User: A phenylalanine on one helix marks the site this minibinder faces on the HTH cro/C1-type domain-containing protein.

Target: MPIVVDVDVMLARRKMSVGELAERVGITPANLAVLKNGRAKAVRFATLAALCEVLDCQPGDLLRWEPETGQQETRTEAGTAGDTVAAVGENA

Starting binder: SIPRTTLRYMRDFLYLLLRYPEVYKLFLGEEDEGGPAVPLPGEDGNPAAREAQAMAARMVERLLALRARNPNATRADVDRIFDEVLNQ

Structure prediction before any mutation:
Amino acid sequence: MPIVVDVDVMLARRKMSVGELAERVGITPANLAVLKNGRAKAVRFATLAALCEVLDCQPGDLLRWEPETGQQETRTEAGTAGDTVAAVGENA
Amino acid sequence: SIPRTTLRYMRDFLYLLLRYPEVYKLFLGEEDEGGPAVPLPGEDGNPAAREAQAMAARMVERLLALRARNPNATRADVDRIFDEVLNQ
Repeated sequence: MPIVVDVDVMLARRKMSVGELAERVGITPANLAVLKNGRAKAVRFATLAALCEVLDCQPGDLLRWEPETGQQETRTEAGTAGDTVAAVGENA
Repeated sequence: SIPRTTLRYMRDFLYLLLRYPEVYKLFLGEEDEGGPAVPLPGEDGNPAAREAQAMAARMVERLLALRARNPNATRADVDRIFDEVLNQ
């Protein structure tokens, strides 16, 4: 069952860049990208707590699970996070 | 020792498990299965992070066992488990 760490919505709500989030949490942008792309098999509680603290949110705001997709939409769509608002607003 | 903000997020995570128990797999990792979790910087050598992880694992085990015996577990049950583990 794939679990997706969805920080993009909270980054947009807080108007914060991926680089700023990584710096404040104390991880590299590459490691943050691992989380965003669903490649991390596990996340330590301290990392989850730091994400929630910096983004001022709850764990449920960052975690999403996709039980029936099967198509692996988390493939190699990992562009830079500079256009996160545009990506989110594609249907709006 | 474990920071108070980390304890707050730990309790909120347990509340999430009441509704979505399978999420515990992300938290516990695959060390038991022999598949390595991808380590993130700052979590391997930090004693407080290791202590928080071990404590949360005990809480999750208690909660999952409770849910197996009582499918109507509530947030009050989470609070009780949280306090019991913290006071051990």

How do they meet?

Advisor: That residue, target F45, lies against binder M10 and F13 from helix 1 and F27 from helix 2. Every structure and outcome here is computed, not measured.

User: What happens with binder mutations Y20Q, in a loop, and L26F, in helix 2?

Advisor: Predicted binding is stronger, making this mutant the baseline. Y20 only grazes target W65, whereas Q20 rests against it and hydrogen-bonds to its backbone. F26 keeps leucine's backbone hydrogen bond with target V43 and trades I3 for V5, A40, K41 and L63, suggesting a better-filled pocket. Binder E43 loses its salt bridge to target R44. Either mutation could supply the gain.

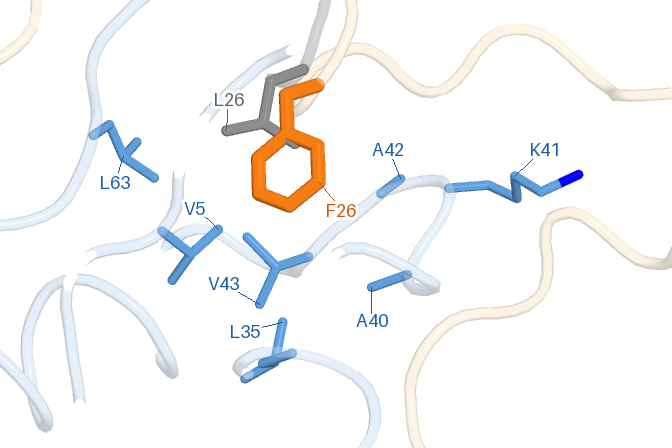
L26F, with the old side chain gray and the new orange, among target V5, L35, A40 to V43 and L63 in blue. Only one of the repeated predictions is pictured each time, with dashes for its possible hydrogen bonds; only those that persist from model to model count as bonds in the text.

User: And F26Q at that same position?

Advisor: It weakens predicted binding, so F26 stays. Glutamine touches only target I3, giving up the ring's contacts and the V43 backbone bond. A polar side chain probably suits this largely hydrophobic pocket poorly.

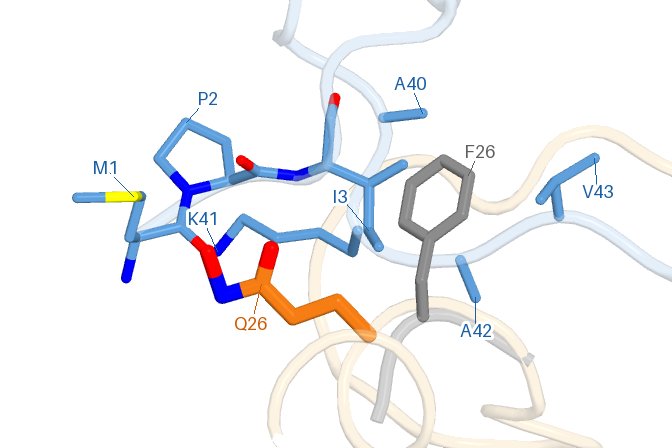
F26Q beside target M1 to I3 and A40 to V43.

User: What about L40P in the binder's long loop?

Advisor: Predicted binding is about the same, and L40 remains. Leucine meets target N31 and L35, while proline meets R44. Binder V38 gains a backbone hydrogen bond with target A42, so the loop seems to exchange one workable arrangement for another.

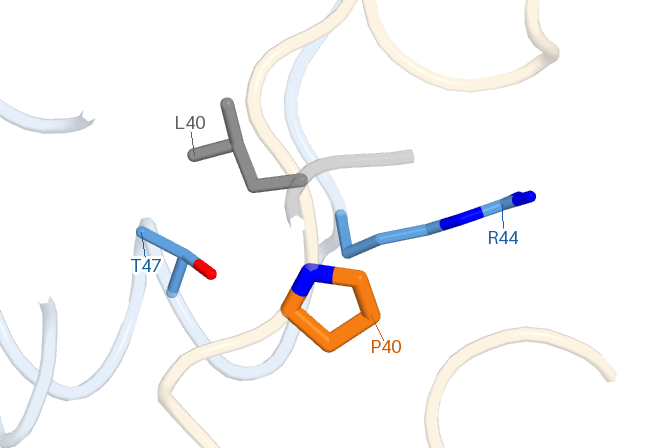
L40P near target R44 and T47, with the old binder laid onto the new pose.

User: How does T5K in helix 1 fare?

Advisor: It leaves predicted binding essentially unchanged and is not kept. Threonine brushes target E53, and lysine forms a salt bridge with it. Competition from water may make that pairing worth little.

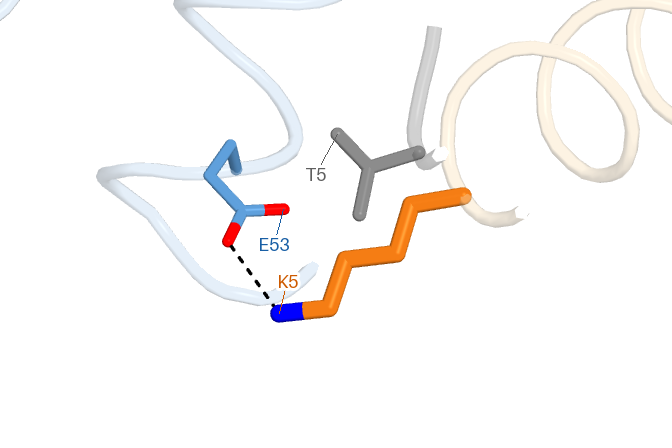
T5K beside target E53.

User: Further along that helix, L16H?

Advisor: This mutant is predicted to bind more strongly and becomes the baseline. Leucine lies against target P59 and G60. Histidine keeps G60 and hydrogen-bonds to the backbone of L63, plausibly satisfying a polar group that leucine's side chain cannot.

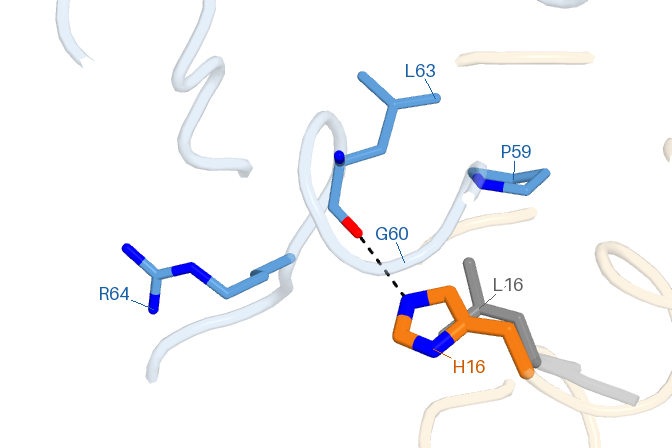
L16H with target P59, G60, L63 and R64.

User: What of F27H in helix 2 with D44E in the long loop?

Advisor: Predicted binding is far weaker, and neither is kept. In the baseline, F27 contacts target F45 and D44 forms a salt bridge with target R44. The mutant cannot be placed reliably. A polar ring beside F45 may be costly, but the two effects cannot be separated.

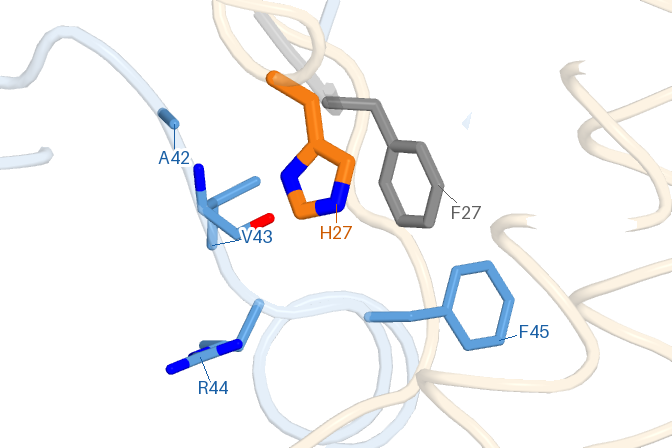
F27H laid onto the earlier design's pose, near target A42 to F45.

User: Does the loop mutation D32W change anything?

Advisor: Predicted binding holds level, so the baseline stands. Aspartate has no lasting target contact, and tryptophan merely skims target K41, apparently finding nowhere to bury its ring.

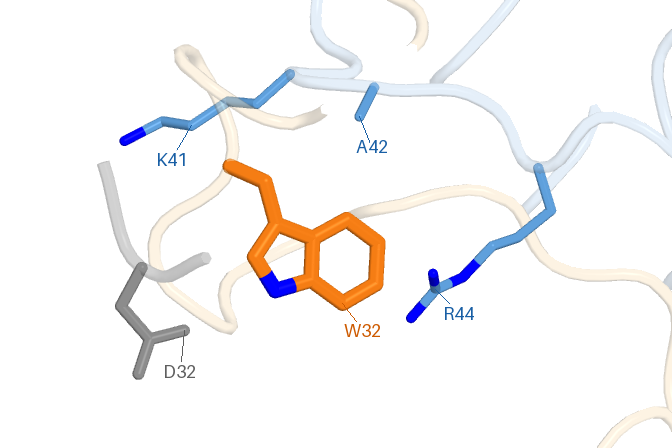
D32W near target K41, A42 and R44, with the old binder laid onto the new pose.

User: How about V23A in helix 2 and V38A in the long loop?

Advisor: Together they weaken predicted binding, and both valines stay. V23 sits against target L63, R64 and W65, contacts that alanine loses. V38 touches target N31, V34, L35 and A40 and makes backbone hydrogen bonds with A42 and R44, while A38 just brushes A42. Either loss could be responsible.

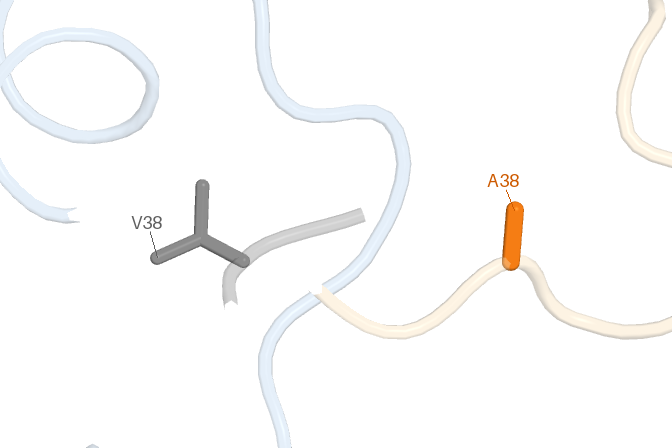
V38A, with the old binder laid onto the new pose and no target residue close enough to draw.

User: And Y9I in helix 1 with G35W in the long loop?

Advisor: There is no clear change in predicted binding, so neither carries forward. Isoleucine retains tyrosine's contacts with target A49, C52 and P59 and swaps E53 for F45, perhaps an even trade. Binder position 35 hardly reaches target K41 with either residue.

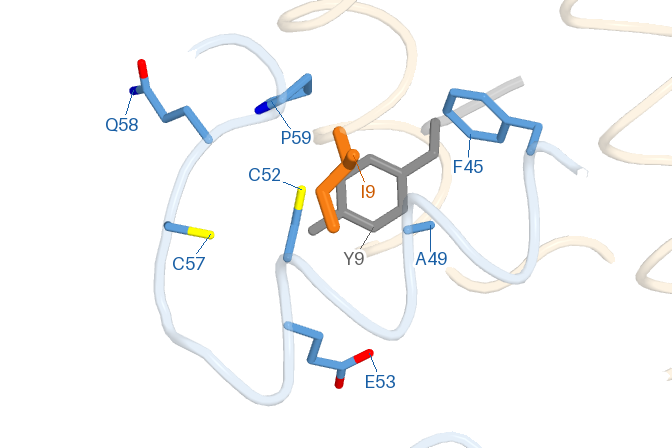
Y9I among target F45, A49, C52, E53 and P59.

User: What does F13I do in helix 1?

Advisor: Predicted binding becomes much weaker, and F13 is retained. Its ring spans target F45, L48 and P59, while the mutant has no dependable placement. The shorter, branched isoleucine probably cannot bridge that hydrophobic surface.

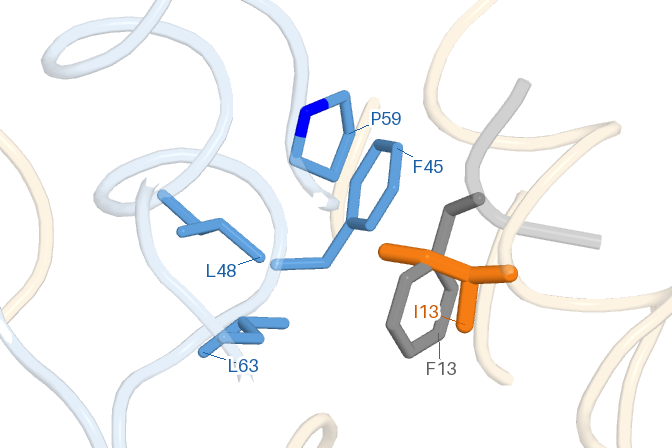
F13I with target F45, L48, P59 and L63.

User: What about D12V in helix 1 plus E22F in helix 2?

Advisor: The pair gives far weaker predicted binding and is dropped. In the baseline, D12 touches target P59 and E22 touches target W65. Without a trustworthy mutant structure, the contacts do not reveal the cause.

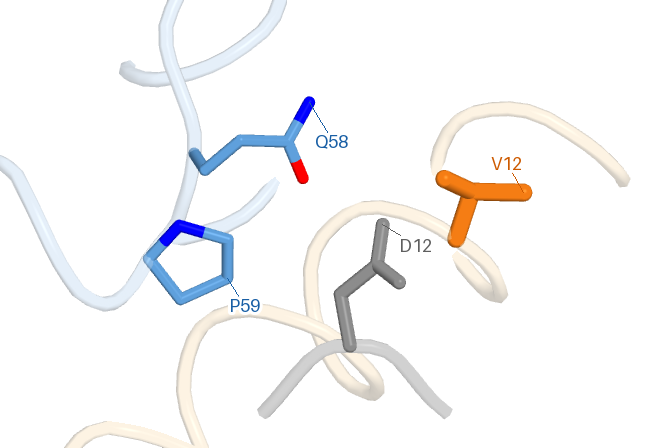
D12V laid onto the earlier design's pose, beside target Q58 and P59.

User: And D12L alone?

Advisor: Predicted binding is similar, so D12 stays. Leucine keeps target P59 and adds Q58, so the charge appears dispensable. The preceding loss might therefore reflect E22F or valine's poor fit in helices, though neither is isolated.

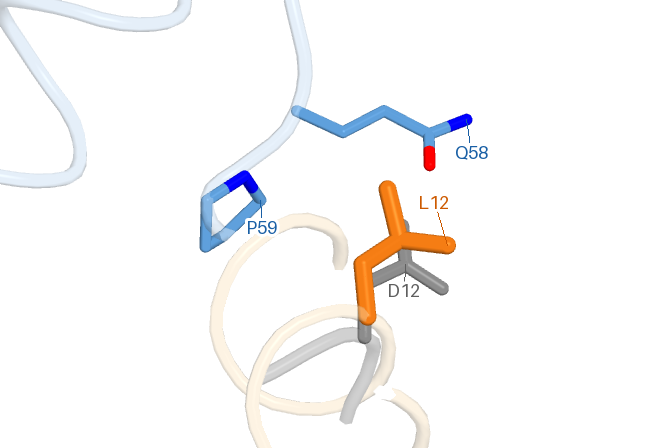
D12L beside target Q58 and P59.

User: How does F27V in helix 2 fare?

Advisor: Predicted binding is far stronger, and this mutant becomes the baseline. Both side chains contact target F45, and binder D44 loses its salt bridge to target R44, so the contacts do not explain the gain. Possibly a compact hydrophobic residue lets the helix settle more comfortably.

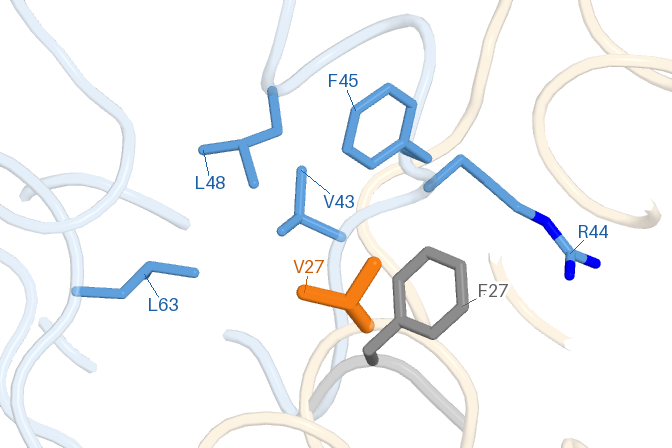
F27V among target V43, R44, F45, L48 and L63.

User: What happens with V23F in helix 2 and E43L in the long loop?

Advisor: They make predicted binding much weaker, and the baseline stands. V23 fits against target L63, R64 and W65, whereas E43 only grazes target A46 and T47. No reliable arrangement emerges for the mutant. Crowding at position 23 is plausible, but E43L may contribute.

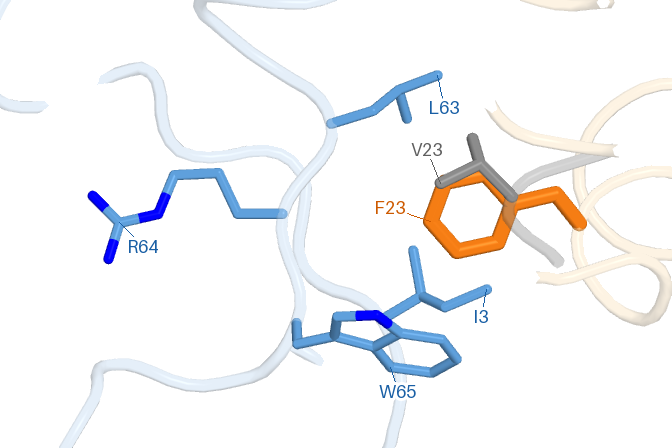
V23F with target I3, L63, R64 and W65.

User: And Q20M, in the loop between helices 1 and 2?

Advisor: Weaker binding is predicted, so Q20 remains. Methionine preserves the contacts with target R64 and W65 but loses the hydrogen bond to W65's backbone, which likely accounts for the difference.

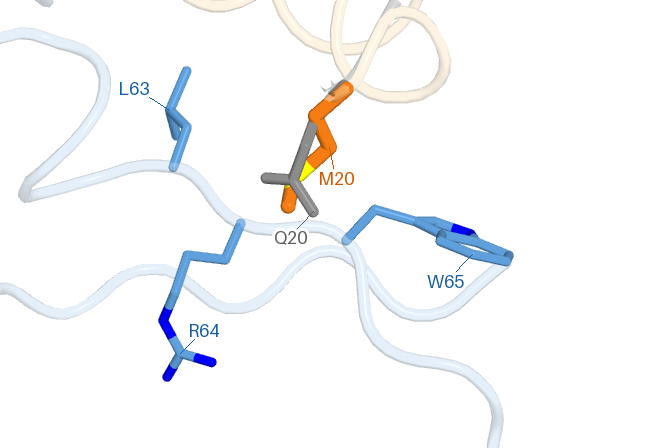
Q20M beside target L63, R64 and W65.

User: What about L40Q in the long loop?

Advisor: Predicted binding scarcely moves, and L40 stays. In this baseline leucine only skims target R44 and T47, and glutamine skims R44, so little seems to be at stake.

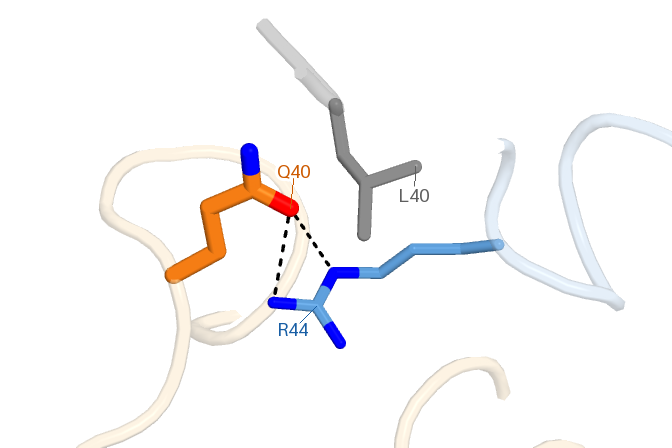
L40Q near target R44, with the old binder laid onto the new pose.

User: Which design comes out best overall?

Advisor: The one carrying L16H, Y20Q, L26F and F27V. Its predicted binding is far stronger than the starting binder's, and its interface is modelled with confidence.

Sequence: SIPRTTLRYMRDFLYHLLRQPEVYKFVLGEEDEGGPAVPLPGEDGNPAAREAQAMAARMVERLLALRARNPNATRADVDRIFDEVLNQ

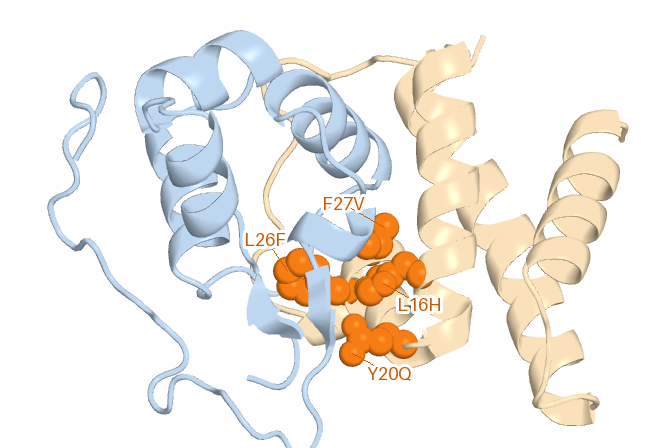
The whole final complex, target pale blue and binder pale orange, with side chains that differ from the start as orange spheres.

User: What does this target want from a binder?

Advisor: The predictions favor hydrophobic side chains sized to each spot: aromatic F13 across target F45, L48 and P59, aromatic F26 in the pocket around target V43, and compact V27 beside target F45. They also favor polar H16 and Q20, which hydrogen-bond to the target strand's backbone at L63 and W65. Valine looks suitable at binder position 23, although that evidence comes only from paired mutations.

Avoid isoleucine at binder position 13, glutamine at 26 and methionine at 20, and be wary of histidine at 27, seen only alongside another mutation. An extra salt bridge at the edge or a bulky ring in the long loop brings no clear predicted benefit.